Side-chain substitutions in a minibinder against ISPpu13

The site on ISPpu13, a transposase Orf3 family protein from Parasutterella excrementihominis, mixes leucines and aromatic rings with charged side chains and exposed loop backbone. A binder must cover the nonpolar surface without leaving polar groups buried and unpaired.

Target sequence: MERSQRERLTEELTLVLLYLTSFTEKQCPNVRMAWKTHDWTALDDLAEDGFMVPPHNRKNYTRYLTDEGVEKAKELLEQIGPSLGFKKEDWGD

Starting 66-residue minibinder: QFHMSRETIEAKLREMRRLFAKYGGSPEFISFLESEAKKGEPESYTLVKIAFDVFLPLAGRRIARQ

Co-folded model of the target and the binder:
Amino acid sequence: MERSQRERLTEELTLVLLYLTSFTEKQCPNVRMAWKTHDWTALDDLAEDGFMVPPHNRKNYTRYLTDEGVEKAKELLEQIGPSLGFKKEDWGD
Amino acid sequence: QFHMSRETIEAKLREMRRLFAKYGGSPEFISFLESEAKKGEPESYTLVKIAFDVFLPLAGRRIARQ
């Protein structure tokens, strides 16, 4: 299945958003959680690409980023953040 | 299944352009989003919305870093 450049950019920005708004819980500090976005196509693409864990129930608001997803989001921020006027200091942990 | 109006998208683009001037964002990126919004397609509006939603947390993190 071939995705357009717009669809790919939507997926990438969705991953970045999930990362930027993500959190961890005290009991599971290695688990990166986020609230889902509205665009189901982008969420499906992220799961298909291995950046997000496929949800048990699509209606659940919580999503889990994989380690690959977290690393990809950081890479994408290096590529996209400057276009938005930001630097690594603005999104670093 | 797009439900965001053109008026809402245009308001988001105006706010984004104002904030880009403040933070030094790329005018080419804003122009790209404006050209996408002109297509009037639900998928184009989704892209503009998510770009705006990415911008807000980054702006918040910069303010918090001050």
């Amino acid at each position: 299945m071939e995705r357009s450049q717009r669809e790919r950019l939507t997926e990438e920005l969705t991953l970045v958003l999930l990362y930027l708004t993500s959190f961890t819980e005290k009991q599971c500090p290695n688990v990166r959680m986020a609230w889902k976005t509205h665009d189901w196509t982008a969420l499906d693409d992220l799961a298909e690409d291995g950046f997000m864990v496929p949800p048990h129930n699509r209606k659940n608001y919580t999503r889990y980023l994989t380690d690959e997803g977290v690393e990809k989001a950081k890479e994408l921020l290096e590529q996209i953040g400057p276009s938005l006027g930001f630097k690594k200091e603005d999104w670093g942990d | 299944q797009f439900h965001m109006s053109r008026e809402t998208i245009e308001a988001k683009l105006r706010e984004m352009r104002r904030l880009f001037a403040k933070y030094g964002g790329s005018p080419e990126f804003i122009s790209f989003l404006e050209s996408e919004a002109k297509k009037g397609e639900p998928e184009s509006y989704t892209l503009v919305k998510i770009a705006f939603d990415v911008f807000l947390p980054l702006a918040g993190r910069r303010i918090a870093r001050q």

All structures and binding changes here are a model's predictions for each variant, not measurements. Each candidate is built from and compared with the reference, the best design so far. Residues belong to the binder unless marked as the target's.

1. E43Y, A59F and R61S, all in helix 3, are predicted to diminish binding greatly. In the reference, Glu43 meets target Arg6, Ala59 meets target Phe86, and Arg61 hydrogen-bonds to the backbone of target Leu20 and Trp91. The candidate cannot be placed reliably, so crowding by Phe59 is only one possible cause.

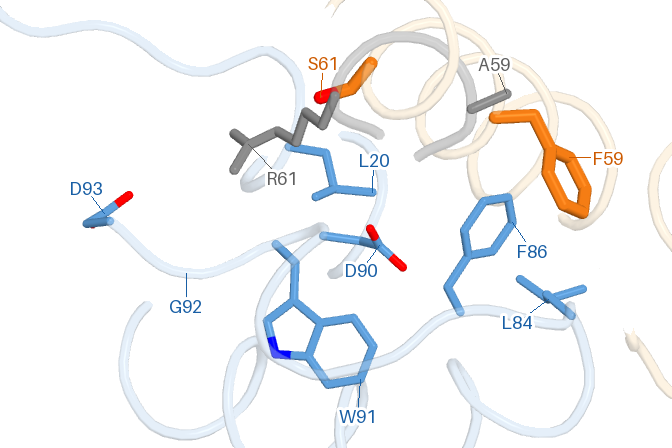
R61S and A59F, overlaid on the reference pose near target Leu20, Phe86 and Trp91, with old side chains gray, new ones orange and target residues blue. Each close-up shows one of several predicted models, with close polar atoms joined by dashes; the discussion ignores those that don't recur across predictions.

2. With A51V, F55R and L58F in helix 3, predicted binding is much weaker. Val51 remains marginal, while Arg55 adds hydrogen bonds to the backbone of target Leu84 and Gly85. Phe58 loses the leucine's contacts with target Leu77 and Trp91, and neighboring packing loosens. The new polar bonds apparently cannot repay the lost hydrophobic fit.

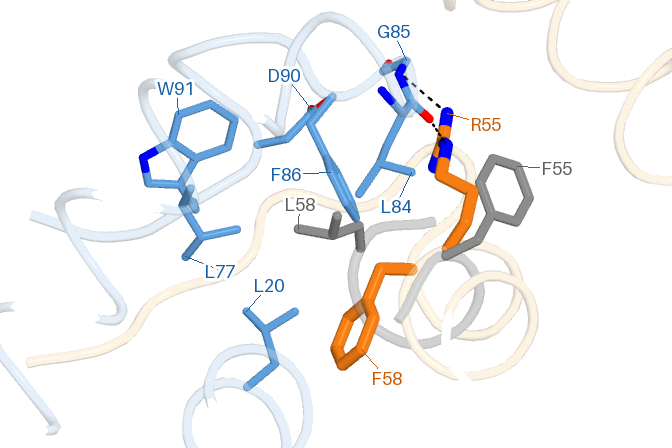
L58F and F55R among target Leu20, Leu77, Leu84, Gly85, Phe86 and Trp91.

3. F29R, L47E and R65P have a strongly negative predicted effect. No dependable complex emerges. Charges replace Phe29 of helix 2, beside target Leu84, and Leu47 of helix 3, beside target Arg6 and Leu9, plausibly spoiling nonpolar packing. Proline may also disturb the helix end near target Glu89.

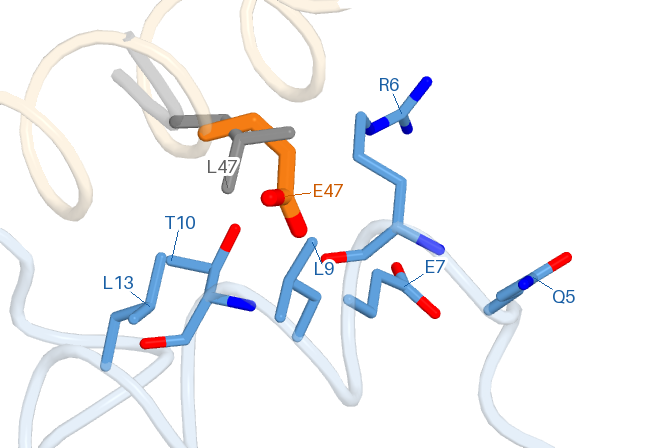
L47E, overlaid on the reference pose near target Arg6, Leu9 and Leu13.

4. S44A in helix 3 is predicted to be tolerated, with no clear gain, and is not retained. Either side chain only grazes target Arg6. Glu36 gains a salt bridge to that arginine, perhaps offset by the approach of positively charged Lys39.

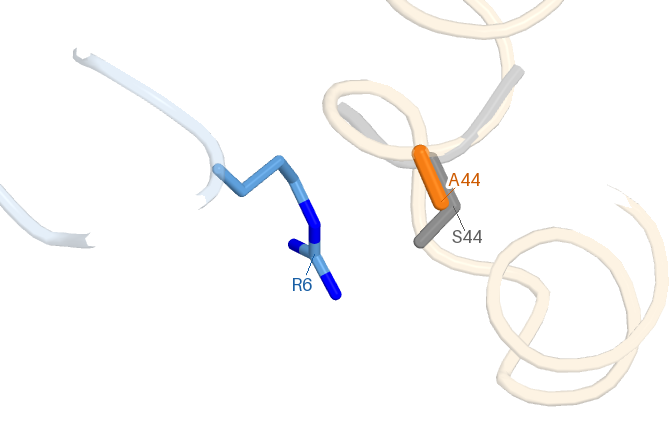
S44A beside target Arg6.

5. The combination S26E, D53E and R62F is predicted to diminish binding. Loop residue 26 keeps its backbone bond to target Ser83, and residue 53 still meets target Leu17. In helix 3, Phe62 preserves packing but gives up arginine's salt bridge to target Asp90 and hydrogen bond to target Gly85, the likeliest cost.

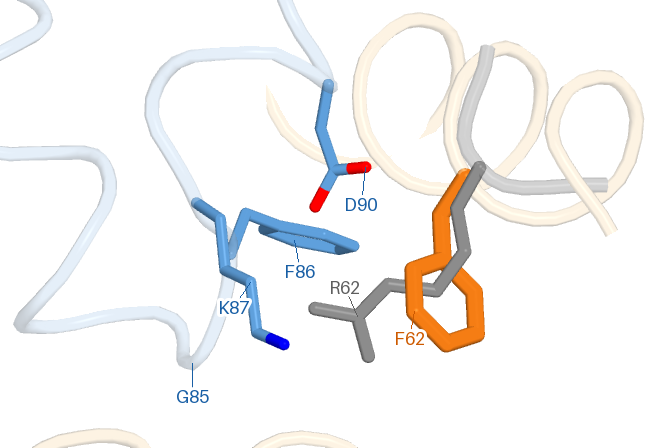
R62F near target Gly85, Phe86 and Asp90.

6. A51S, V54A and R61Q in helix 3 are predicted to be severely damaging. Ser51 stays marginal. Val54 spans target Leu13, Val16 and Leu17, whereas alanine reaches only the last, probably leaving a hydrophobic gap. Gln61 loses the arginine's bonds to the target backbone, and Ser26 detaches from target Ser83.

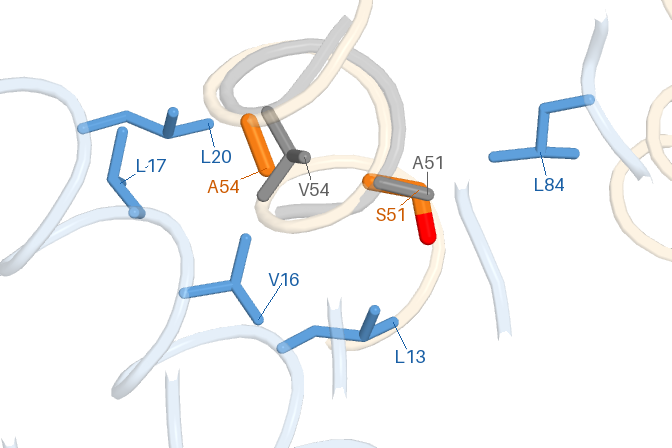
V54A and A51S facing target Leu13, Val16 and Leu17.

7. R61A alone leaves predicted binding essentially unchanged and is not adopted. The hydrogen bonds to target Leu20 and Trp91 disappear, while new contacts form elsewhere, including Leu47 with target Thr10. Arg61 thus looks dispensable, which shifts suspicion to the other substitutions in candidates 1 and 6.

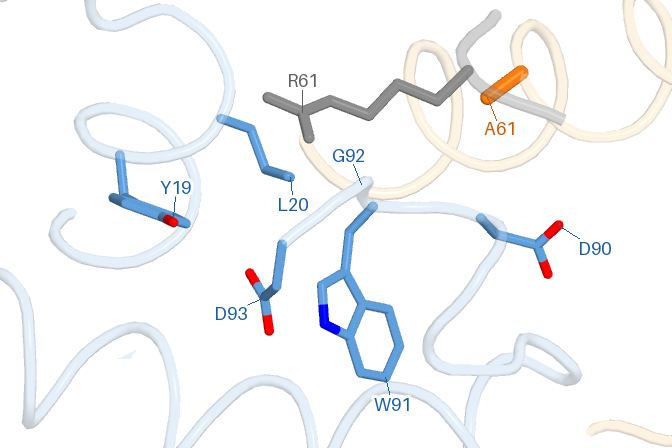
R61A near target Leu20, Asp90 and Trp91.

8. For F20Y, G25L and I50M, the predicted effect is strongly negative. In the reference, Phe20 of helix 1 rests on target Leu84, loop residue Gly25 skims the same region, and Ile50 lies against target Leu13, Thr14 and Leu17. Added bulk may interfere, but the candidate's placement is too uncertain to tell.

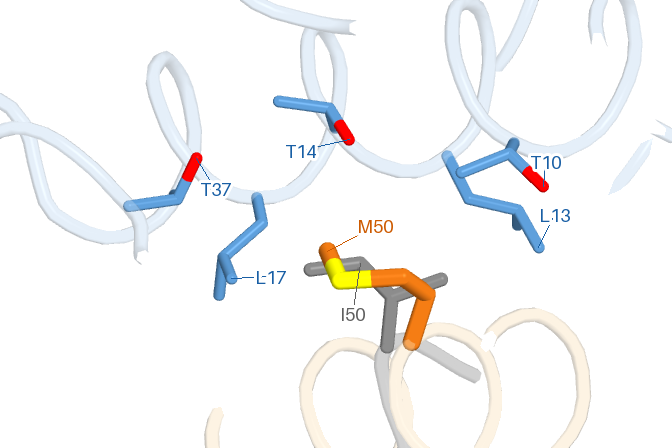
I50M with target Leu13, Thr14 and Leu17.

9. Predicted binding is weaker after F55L, L58F and R65A in helix 3. Residue 55 shifts from target Phe86 to target Leu84, and residue 65 releases target Glu89. Phe58 keeps the leucine's partners and adds target Asp90, but Pro57 and Ala59 lose their packing, suggesting that the larger ring displaces its neighbors.

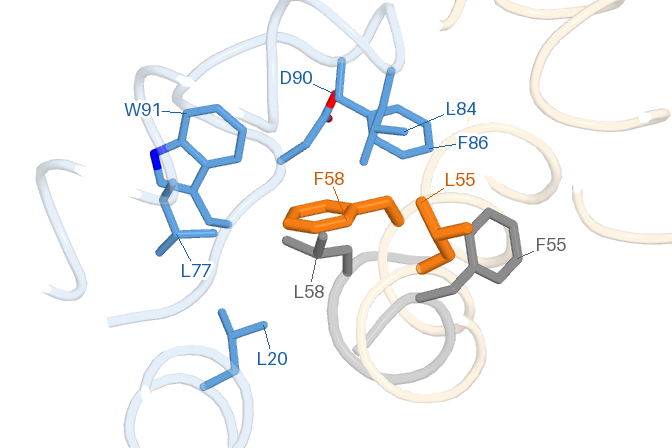
L58F and F55L among target Leu20, Leu84, Phe86 and Trp91.

10. F29P, L47D and R65F are predicted to diminish binding sharply. The model finds no convincing arrangement. Proline may distort helix 2, and aspartate puts a charge where leucine covered target Leu9. As in candidate 3, the same positions change together, so their contributions cannot be separated.

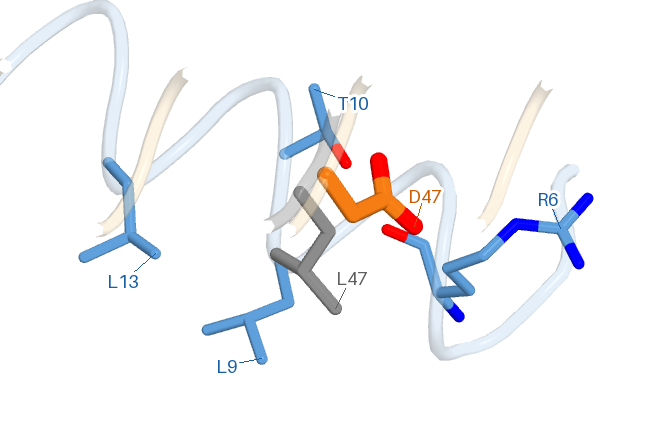
L47D, overlaid on the reference pose near target Arg6, Leu9 and Thr10.

11. I50T, D53L and A59V in helix 3 are predicted to boost binding, and this candidate becomes the reference. Thr50 keeps target Leu13 but trades target Thr14 and Leu17 for a hydrogen bond to target His38. Leu53 covers target Leu17 and His38, plausibly suiting that surface better than a carboxylate, and Val59 stays on target Phe86. Glu36 and Ser44 also bond to target Arg6, although Lys39 draws near it. No substitution can be credited individually.

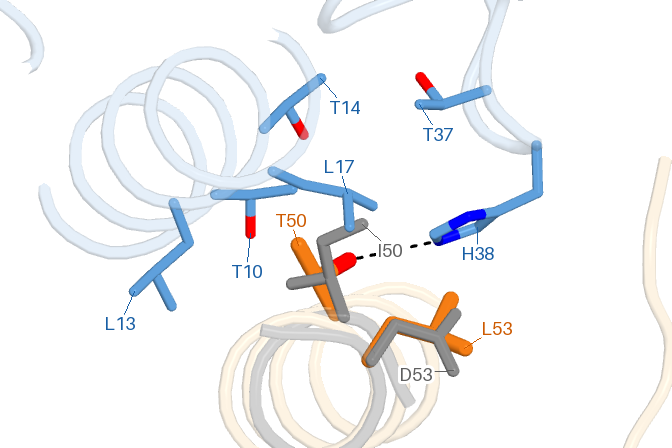
I50T and D53L near target Leu13, Leu17 and His38.

12. Adding F2L, K39L and K49H has a positive predicted effect, and all are carried forward. Leu39 in helix 2 removes a positive charge beside target Arg6, so relief of repulsion is a reasonable explanation. Leu2, in the N-terminal loop, only brushes target His38, and His49 in helix 3 lies against that residue as the lysine did.

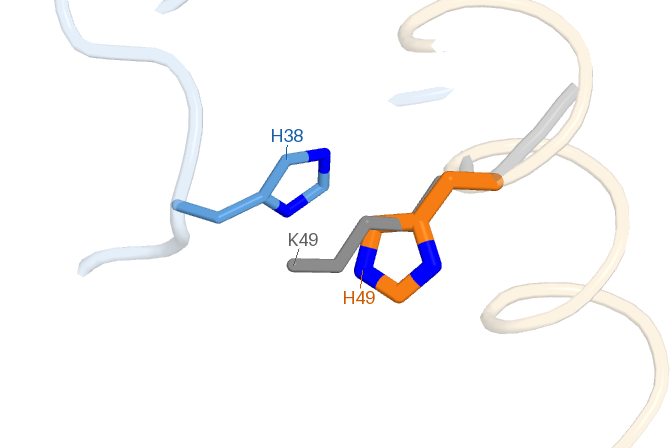
K49H beside target His38.

13. F20M in helix 1 is predicted to be advantageous and joins the reference. Phenylalanine touches target Leu84, whereas methionine has no consistent target partner, and Arg65 loses a salt bridge to target Asp90. These contacts do not explain the gain.

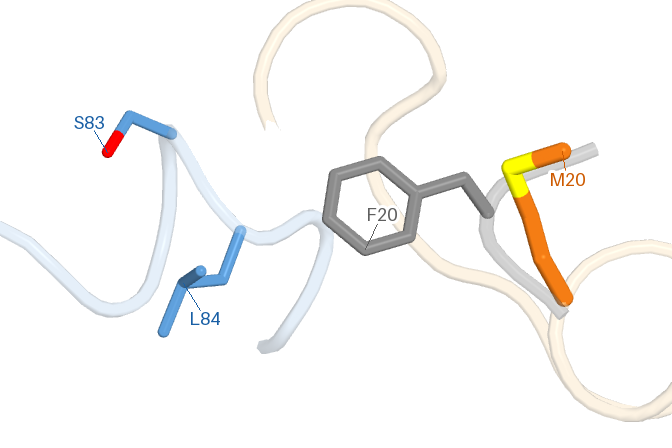
F20M near target Ser83 and Leu84.

14. With F29M, E43Q and L58H, predicted binding is far weaker. Met29 still covers target Leu84, and residue 43 remains peripheral. His58 leaves target Leu20 and Trp91 and bonds to the backbone of target Gly85, while Phe55, Pro57 and Val59 lose their packing. A polar ring seems poorly suited to this hydrophobic cluster.

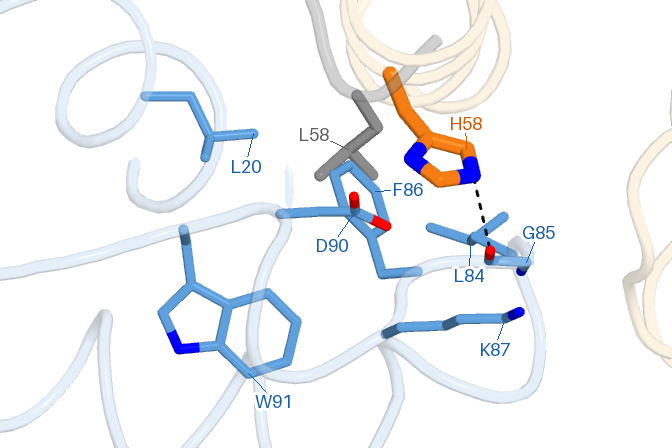
L58H among target Leu20, Gly85, Phe86 and Trp91.

15. E36A, S44D and L58R are predicted to be highly damaging. The salt bridge to target Arg6 passes from Glu36 in helix 2 to Asp44 in helix 3. Arg58 loses target Leu20, and Phe55, Pro57 and Val59 again disengage, making a long, charged side chain at position 58 the more probable cause.

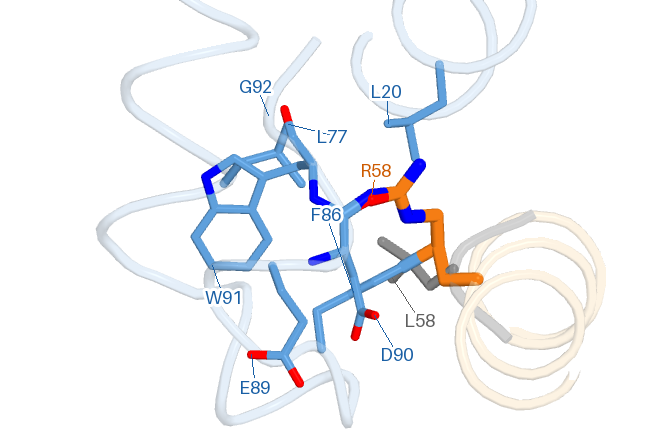
L58R among target Leu20, Phe86 and Trp91.

16. The predicted effect of Q1F, I30W and Y45L is strongly negative. Phe1 forfeits the terminal glutamine's hydrogen bond and packing with target Asp39. Trp30 in helix 2 scarcely reaches the target, and residue 45 in helix 3 stays off the interface. The lost bond may contribute, as may altered packing within the binder.

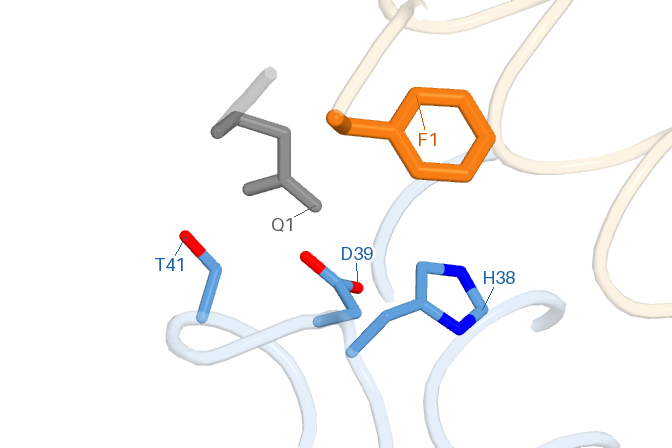
Q1F near target His38, Asp39 and Thr41.

17. S26G, F29I and V59A are predicted to be neutral, so the reference stands. Gly26 has a backbone bond to target Ser83 but lacks serine's contacts with target Leu84. Ile29 still covers that leucine, and Ala59 still meets target Phe86. Smaller nonpolar side chains appear adequate at positions 29 and 59.

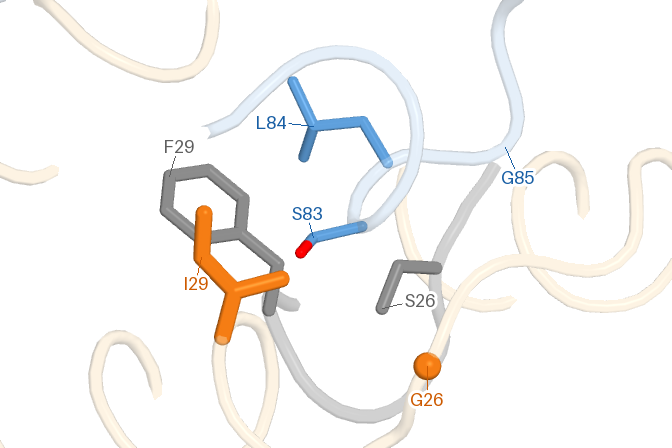
F29I and S26G beside target Ser83, Leu84 and Gly85.

18. L58P is predicted to diminish binding and is discarded. Proline keeps target Leu20 and Phe86 but exchanges target Trp91 for target Asp90. Val54 also loses target Val16, and Pro57 loses target Leu20, consistent with a shorter side chain and a local distortion of helix 3.

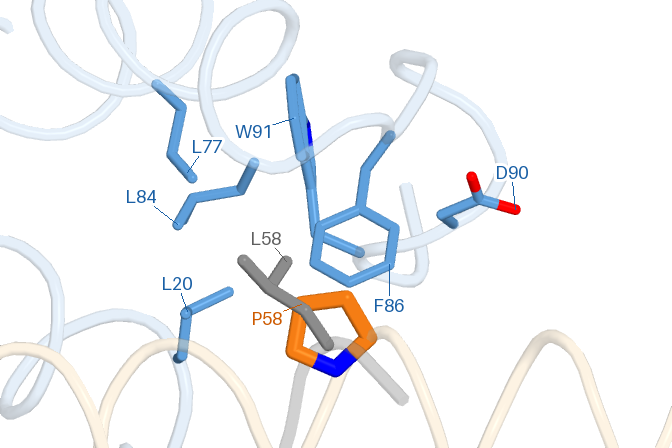
L58P among target Leu20, Phe86, Asp90 and Trp91.

The best design overall is candidate 13, which carries F2L, F20M, K39L, K49H, I50T, D53L and A59V. Its predicted binding is much stronger than that of the starting design, and its interface is modelled with confidence.

Final sequence: QLHMSRETIEAKLREMRRLMAKYGGSPEFISFLESEAKLGEPESYTLVHTAFLVFLPLVGRRIARQ

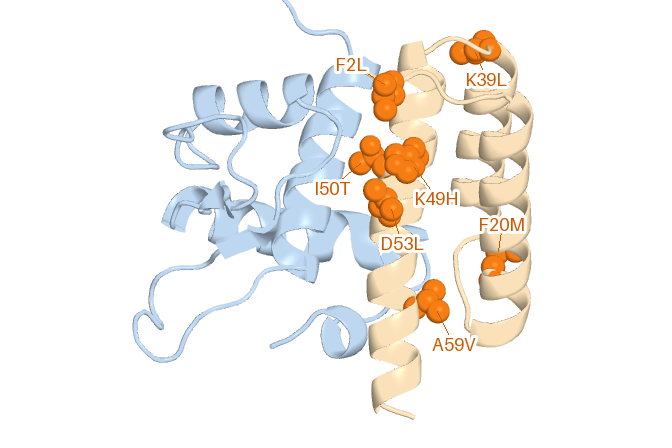
The final complex, with the target pale blue, the binder pale orange and side chains that differ from the start as orange spheres.

The predictions favor a largely aliphatic face on helix 3, with Leu47 on target Leu9, Leu53 and Val54 around target Leu17, and Leu58 among target Leu20, Phe86 and Trp91, supported by Phe55, Pro57 and alanine or valine at 59. Position 58 has the most consistent evidence: every candidate replacing its leucine has weaker predicted binding and loses the Pro57 contact, although only proline is tested alone. Threonine fits at 50, and phenylalanine or isoleucine at 29 covers target Leu84.

Around this core, the favored design pairs Arg62 with target Asp90, Gln1 with target Asp39, and Glu36 and Ser44 with target Arg6, while the backbone of residue 26 bonds near target Ser83. It has an uncharged residue at 39 and, for unclear reasons, methionine at 20. Mostly on the evidence of combined substitutions, the predictions argue against charge at 29 or 47, aromatic or charged residues at 58, proline at 29 or 58, a shortened side chain at 54, and positive charge beside target Arg6.